# Side-chain chemistry at a nanobody interface with a DUF4325 protein

A protein surface that mixes aliphatic side chains with charges of both signs poses a twofold problem: a binder must cover the nonpolar groups without stranding a charge or bringing like charges together. Such a surface was presented here by a DUF4325 domain-containing protein from Burkholderiales, possibly as one domain of a larger chain. The binder was a 118-residue nanobody. Every structure and every effect on binding described here was computed, not measured.

Target sequence: MVNIHIKDLVPSASSYADGEVIFKLISEKVAAGEDVVVSFKEIPATPSAFINSAFVRLLEVTSIQNIQQHLKIVDSTKFINDLIKSRLLFASTRH

Starting nanobody: QVQLQESGGGLVQPGGSLRLSCAASGSTFSIVLMGWYRQVPGKERELVATINSDGKTNFADSARGRFTISRGNAKNTVYLQMNNLKPEDTAVYYCWSISRGRRYTMTWGQGTQVTVSS

Residues are numbered sequentially along each chain, not by an antibody scheme, and all substitutions were in the binder. Each round modified the running best and was compared with it, beginning with the starting nanobody, which had no reliably modelled binding mode.

## Round 1

Carrying Lys56Asp/Asn58Ile, the binder was predicted to attach far more firmly, and it became the running best. A defined complex emerged, with both CDR2 positions against a target helix. Asp56 formed a salt bridge with target Lys24, while Ile58 packed against target Ala17, Glu20 and Val21. An acid facing a lysine and a hydrocarbon covering small nonpolar residues both made chemical sense, although their contributions were not separated.

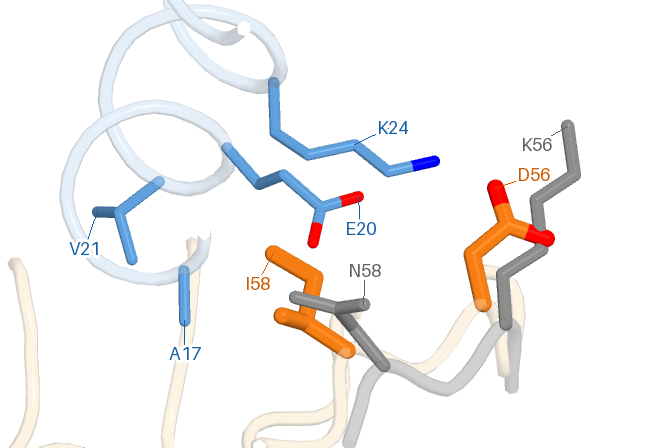
Asn58Ile/Lys56Asp near target Ala17, Glu20, Val21 and Lys24, with old side chains gray, new ones orange and target residues blue, as in all close-ups. The close-ups each come from a single predicted structure, whose polar contacts are dashed; the text follows the consensus of the predictions, so the two can differ.

## Round 2

For Arg103Tyr, predicted binding was lower, and arginine was kept. This CDR3 residue had formed a salt bridge with target Asp8, whereas the neutral tyrosine only grazed target Asn3. Binder Met106 also lost its packing against target Val10. Either loss may have contributed, so the result did not establish that the salt bridge was required.

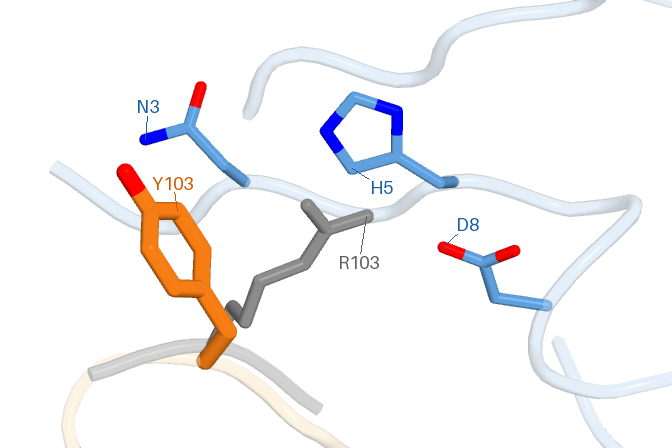
Arg103Tyr beside target Asn3, His5 and Asp8.

## Round 3

In terms of predicted binding, Asp56Asn/Arg103Glu/Tyr104Arg was a large step backward and was discarded. No credible complex remained. The substitutions removed the charges that had paired with target Lys24 and Asp8. They also put a charge in place of Tyr104, which had packed against target Val2, Ile4, Leu9 and Leu25 and hydrogen-bonded to target Lys29. The damage could not be assigned to any one change.

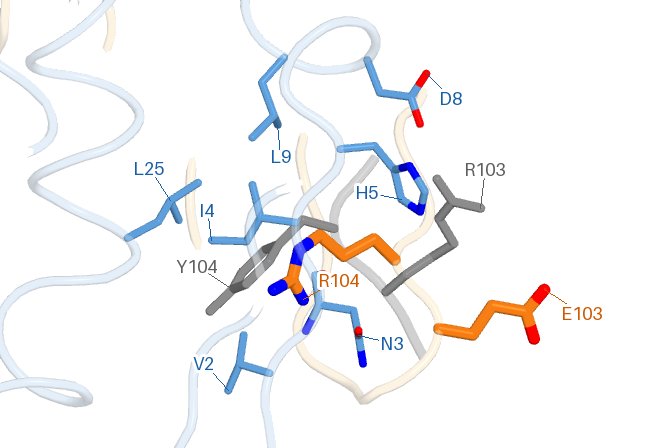
Tyr104Arg/Arg103Glu with target Val2, Asn3, Ile4, His5, Asp8, Leu9 and Leu25.

## Round 4

Once Tyr104Leu was made, the modelled interaction was strengthened, and leucine was carried forward. The smaller CDR3 side chain retained only the packing against target Leu25 and gave up the hydrogen bond to target Lys29. However, a close approach between binder Arg100 and that lysine also disappeared. Relief of this repulsion, or an easier fit of leucine on an aliphatic surface, may have outweighed the lost contacts.

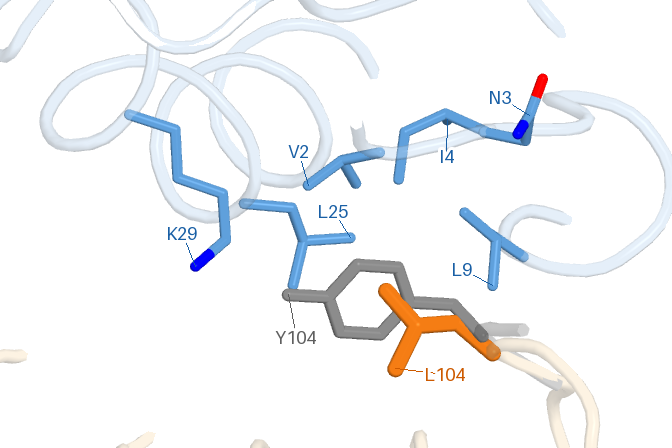
Tyr104Leu with target Val2, Asn3, Ile4, Leu9, Leu25 and Lys29.

## Round 5

Carrying Phe29Ser/Asn52Asp/Met106Ala, the binder was expected to hold the target more firmly, and all three substitutions were retained. Position 29 in CDR1 made no persistent contact before or after. In CDR2, Asp52 packed against target Lys24 and gave it a second salt bridge, where asparagine had made no lasting contact. In CDR3, Met106 had touched target Asp8, Leu9 and Val10, with a backbone hydrogen bond to Asp8; alanine touched only Leu9.

Binder Leu104 also reached target Leu9, while framework contacts with target Pro11, Ser12 and Asp18 were lost. The added charge pair was a plausible, but not isolated, source of the gain.

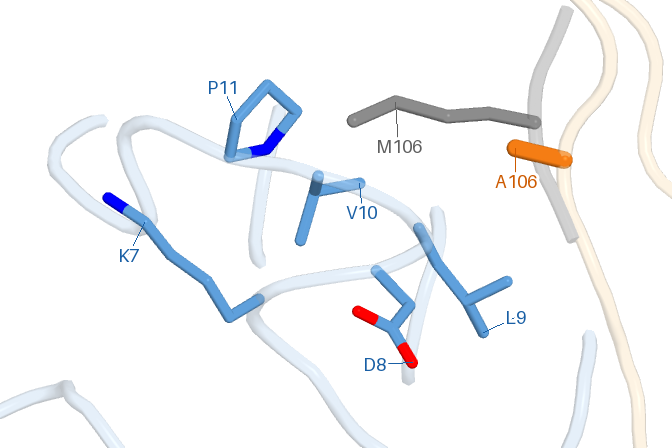
Met106Ala alongside target Lys7, Asp8, Leu9, Val10 and Pro11.

## Round 6

For Leu33Ile/Arg103Glu, computed binding was about steady, and the running best was unchanged. Either isomer at CDR1 position 33 only brushed target Val21 and Lys24. Arg103 had packed against target Asn3 and His5, hydrogen-bonded to His5 and paired with Asp8, and glutamate kept none of this. The tolerated charge reversal suggested that these contacts contributed little net benefit in this background, perhaps because water competed for the polar groups.

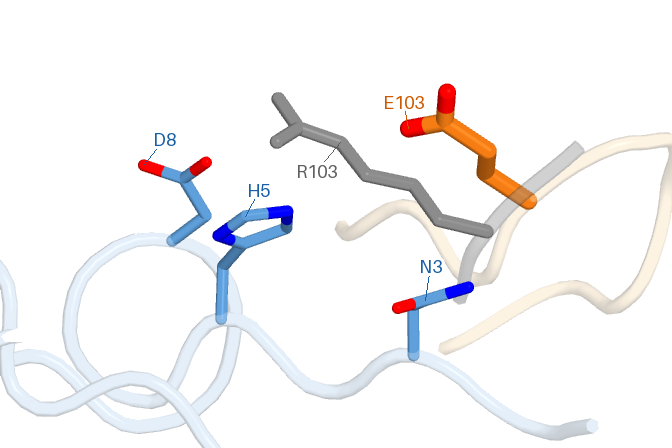
Arg103Glu near target Asn3, His5 and Asp8.

## Round 7

In terms of predicted binding, Ile58Asn/Ile98Leu fell far behind the running best and was rejected. The complex could no longer be modelled reliably. Ile58 had covered target Ala17, Glu20 and Val21, and Ile98 in CDR3 had rested on target Leu9 and Leu25. Asparagine restored a polar group at the first patch, and leucine moved a branch point at the second. Either could have disrupted the packing.

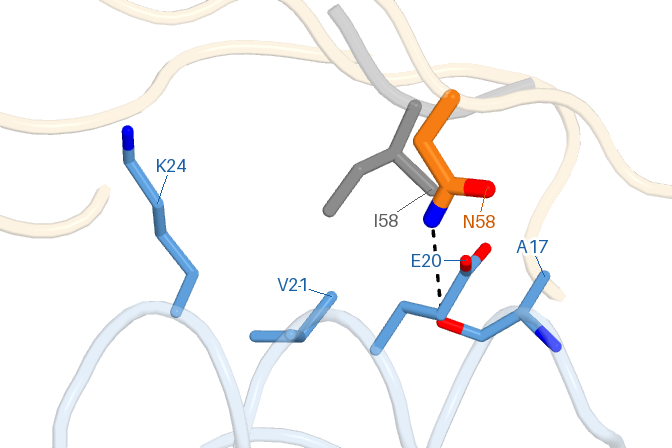
Ile58Asn facing target Ala17, Glu20, Val21 and Lys24.

## Round 8

Once Ala106His was made, the predicted interaction was undermined, so alanine stayed. Histidine preserved the contact with target Leu9, added packing against target Asp8 and hydrogen-bonded to the Asp8 backbone. These additions did not explain the decline. The cost of fitting and desolvating a larger polar ring may have exceeded their value.

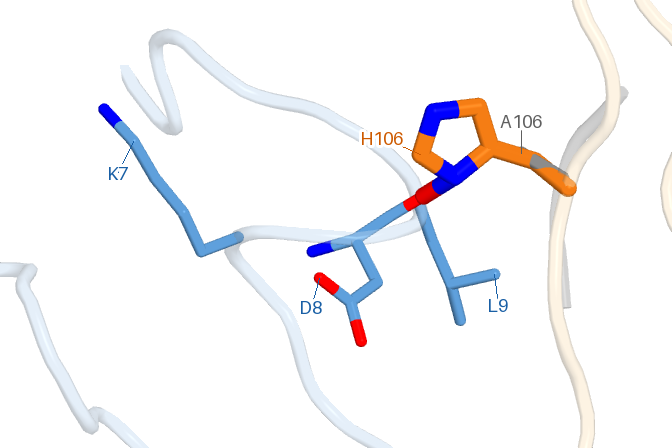
Ala106His next to target Lys7, Asp8 and Leu9.

## Round 9

Carrying Ile98Phe/Ala106Glu, the binder was predicted to attach far less firmly, and the pair was dropped. No dependable binding mode was found. Both original residues had packed against target Leu9, and Ile98 against Leu25 as well. Phenylalanine may have crowded that surface, or glutamate may have been poorly accommodated beside the leucine and the acidic target Asp8.

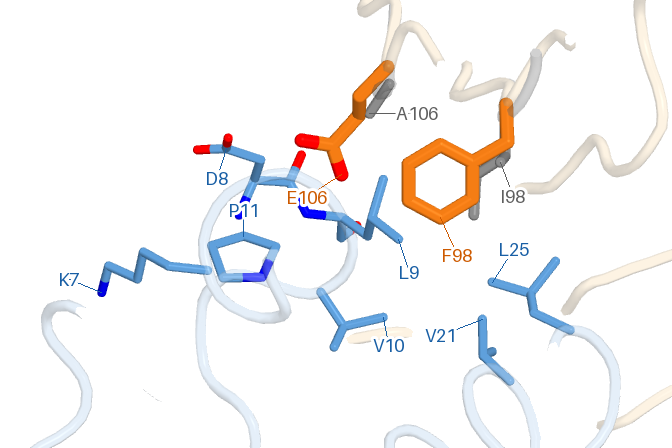
Ile98Phe/Ala106Glu laid onto the earlier design's pose, with target Lys7, Asp8, Leu9, Val10, Pro11, Val21 and Leu25.

## Round 10

For Ile58Asp, modelled binding was lower, and isoleucine was retained. Aspartate abandoned the packing on target Ala17, Glu20 and Val21 and formed a salt bridge with target Lys24, while binder Asp56 lost its own bridge to that lysine. One ion pair thus replaced another at the expense of nonpolar cover. New contacts from binder Leu33, Tyr37 and Glu44 evidently did not compensate.

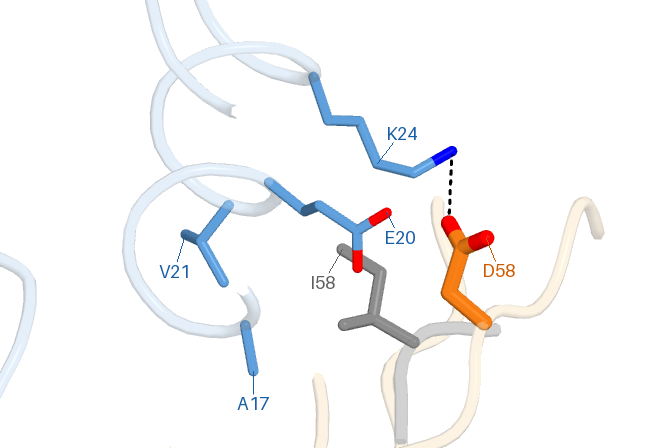
Ile58Asp with target Ala17, Glu20, Val21 and Lys24.

## Round 11

In terms of computed binding, Ile58Lys/Leu104Glu was a major setback and was not adopted. Lys58 lost the isoleucine's helix packing and lay near the like charge of target Arg57. Glu104 still touched target Ile4 and Leu9 but no longer Leu25, and binder Asp56 lost its salt bridge. Although framework contacts with target Pro11, Ser12 and Asp18 returned, placing charges at two nonpolar patches probably cost more.

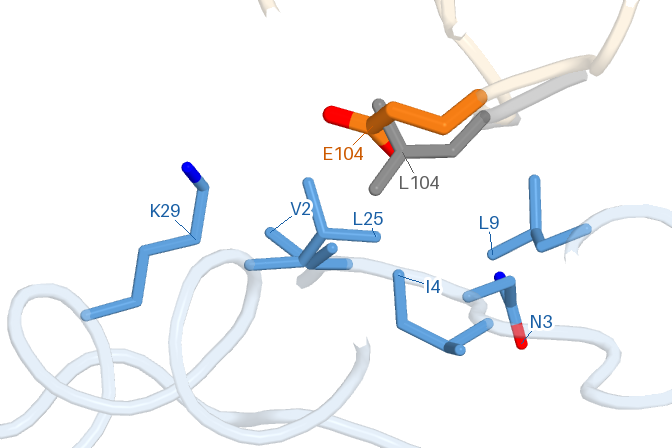
Leu104Glu with target Val2, Asn3, Ile4, Leu9, Leu25 and Lys29.

## Round 12

Once Arg103Tyr/Thr105Tyr was made, the predicted interaction was essentially preserved, and the running best stood. Tyr103 exchanged the arginine's contacts with target Asn3, His5 and Asp8 for a slight touch on Asn3. Position 105 in CDR3 skimmed target Leu9 with either side chain, and binder Leu33 gained packing on target Val21. The contrast with round 2 suggested that the cost of losing Arg103 depended on the surrounding sequence.

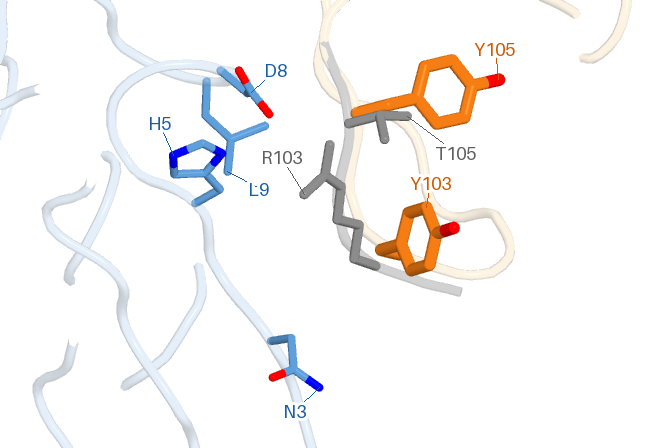
Arg103Tyr/Thr105Tyr near target Asn3, His5, Asp8 and Leu9.

## Round 13

Carrying Thr50Gln/Asp52Leu, the binder was expected to attach much less firmly, and it was set aside. Position 50 in CDR2 remained in marginal contact with target Val21. Leu52 still packed against target Lys24 but could not pair with its charge, and binder Ile58 lost contact with target Ala17 and Val21. Despite new contacts from binder Leu33, Tyr37 and Glu44, CDR2 appeared to have lost both electrostatic and nonpolar support.

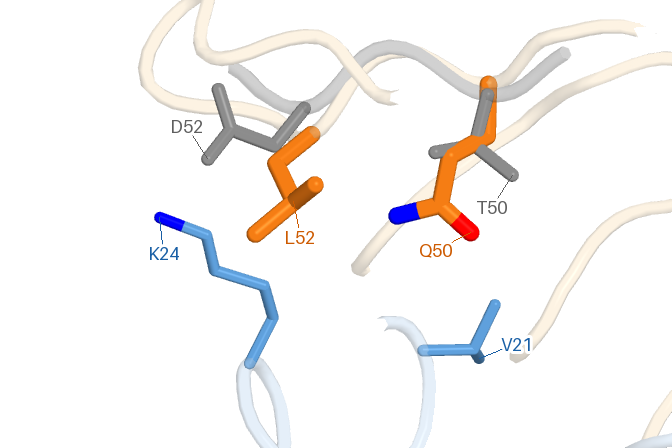
Asp52Leu/Thr50Gln beside target Val21 and Lys24.

## Round 14

For Phe59Met/Arg103Leu/Ala106Thr, predicted binding was lower, and none of the three was kept. Position 59 in CDR2 only grazed target Ala17 in either form, and Leu103 retained none of the arginine's contacts. Thr106 traded packing on target Leu9 for a hydrogen bond to the target Asp8 backbone. Binder Leu33 gained contact with target Lys24, but binder Asp56 lost its salt bridge there, leaving several possible causes.

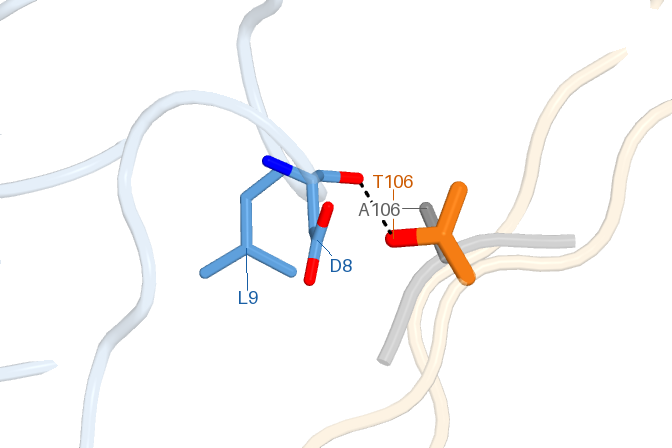
Ala106Thr next to target Asp8 and Leu9.

## Round 15

In terms of predicted binding, Val32Ile/Arg102Pro was an improvement, and it became the running best. In CDR1, the extra carbon of Ile32 turned a glancing contact with target Leu25 into packing. In CDR3, Arg102 had made no persistent contact, whereas the Pro102 backbone hydrogen-bonded to Asn3 on a target strand. Binder Leu104 also reached target Val2. Proline may have held the loop in a shape suited to that strand, although its effect was not separated from that of Ile32.

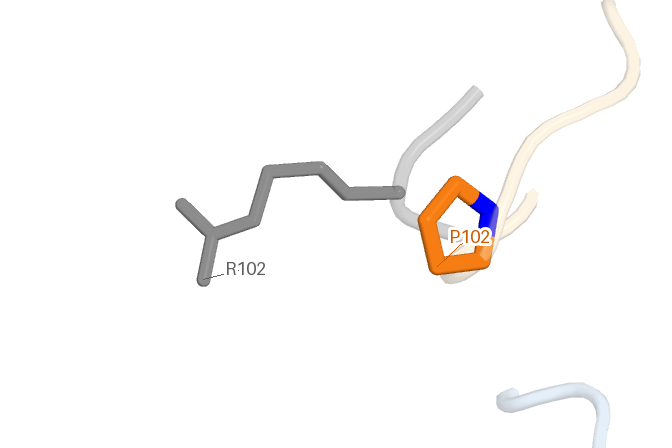
Arg102Pro, with no target residue near enough to be drawn.

## Round 16

Once Pro102His/Thr105Tyr/Ala106His was made, the modelled interaction was severely weakened, and the variant was discarded. His102 lost the hydrogen bonds to target Asn3, and Tyr105 only brushed target Asp8 and Leu9. His106 added packing and hydrogen bonds at Asp8. Meanwhile, binder Ile98, Arg103 and Leu104 lost packing against target Leu25, Asn3 and Val2, respectively. This pattern suggested that CDR3 had loosened from the strand and the neighboring nonpolar surface.

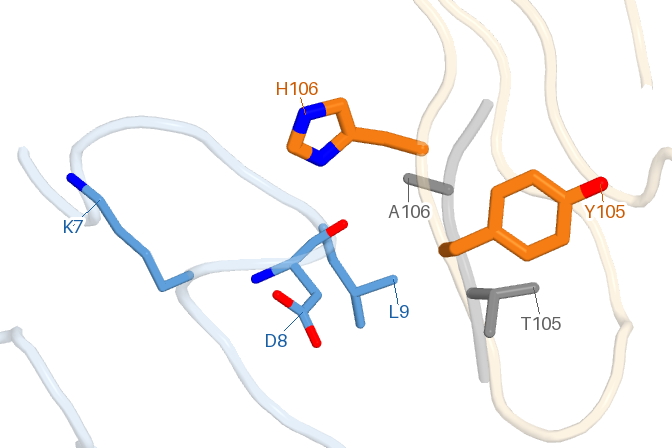
Ala106His/Thr105Tyr with target Lys7, Asp8 and Leu9.

## Round 17

Carrying Asp52Asn/Ile58Arg/Ile98Gln, the binder was predicted to attach far less firmly, so the running best was kept. No well-defined complex was obtained. Asn52 lacked the charge that had paired with target Lys24. Arg58 replaced the hydrocarbon on target Ala17, Glu20 and Val21, and Gln98 put an amide where isoleucine had covered target Leu9 and Leu25. Each change was plausibly harmful, but none was tested alone.

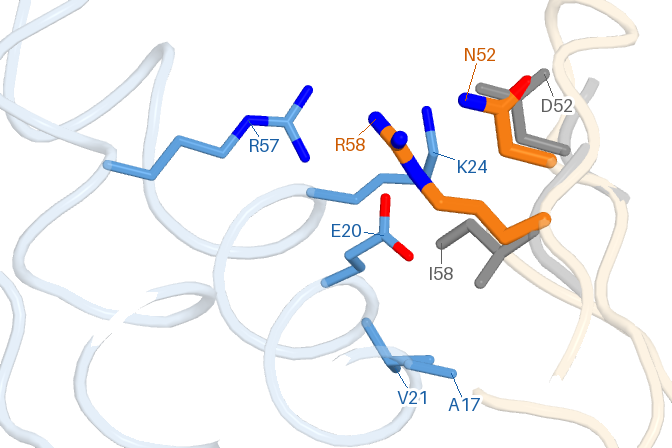
Ile58Arg/Asp52Asn laid onto the earlier design's pose, with target Ala17, Glu20, Val21, Lys24 and Arg57.

## The final design

The best design overall came from round 15 and carried Phe29Ser/Val32Ile/Asn52Asp/Lys56Asp/Asn58Ile/Arg102Pro/Tyr104Leu/Met106Ala. Its interface was confidently modelled, and its predicted binding far exceeded that of the starting nanobody.

Final sequence: QVQLQESGGGLVQPGGSLRLSCAASGSTSSIILMGWYRQVPGKERELVATIDSDGDTIFADSARGRFTISRGNAKNTVYLQMNNLKPEDTAVYYCWSISRGPRLTATWGQGTQVTVSS

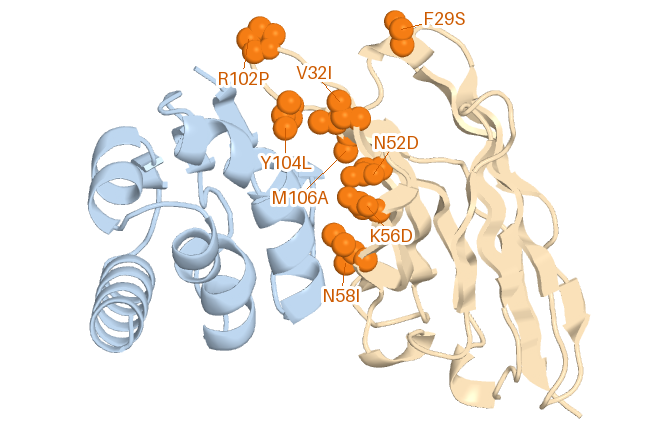
The final complex, with the target pale blue, the binder pale orange and side chains that differ from the start shown as orange spheres.

## What the target wants from a binder

The predictions favored aliphatic cover on two patches. Binder Ile58 lay on target Ala17, Glu20 and Val21, while binder Ile32, Ile98 and Leu104 shared the surface formed by target Val2, Ile4, Leu9 and Leu25. Leucine outperformed tyrosine at 104, and every variant that replaced Ile98 fared badly, though always with other changes present. Unchanged binder residues completed the interface: Trp96 at target Val21 and the Leu9 backbone, Leu47 on target Ala17, and Tyr37 and Trp108 on target Pro11.

Among polar features, the predictions favored aspartates at binder positions 52 and 56 around target Lys24, and backbone pairing of Pro102 and Leu104 with target Asn3. Arg103 suited target His5 and Asp8 but was replaceable in some backgrounds. They disfavored variants with polar or charged residues at binder position 58, charges at 104, or larger polar residues in place of Ala106. Additional hydrogen bonds or salt bridges did not by themselves signal better predicted binding, particularly when nonpolar packing was lost.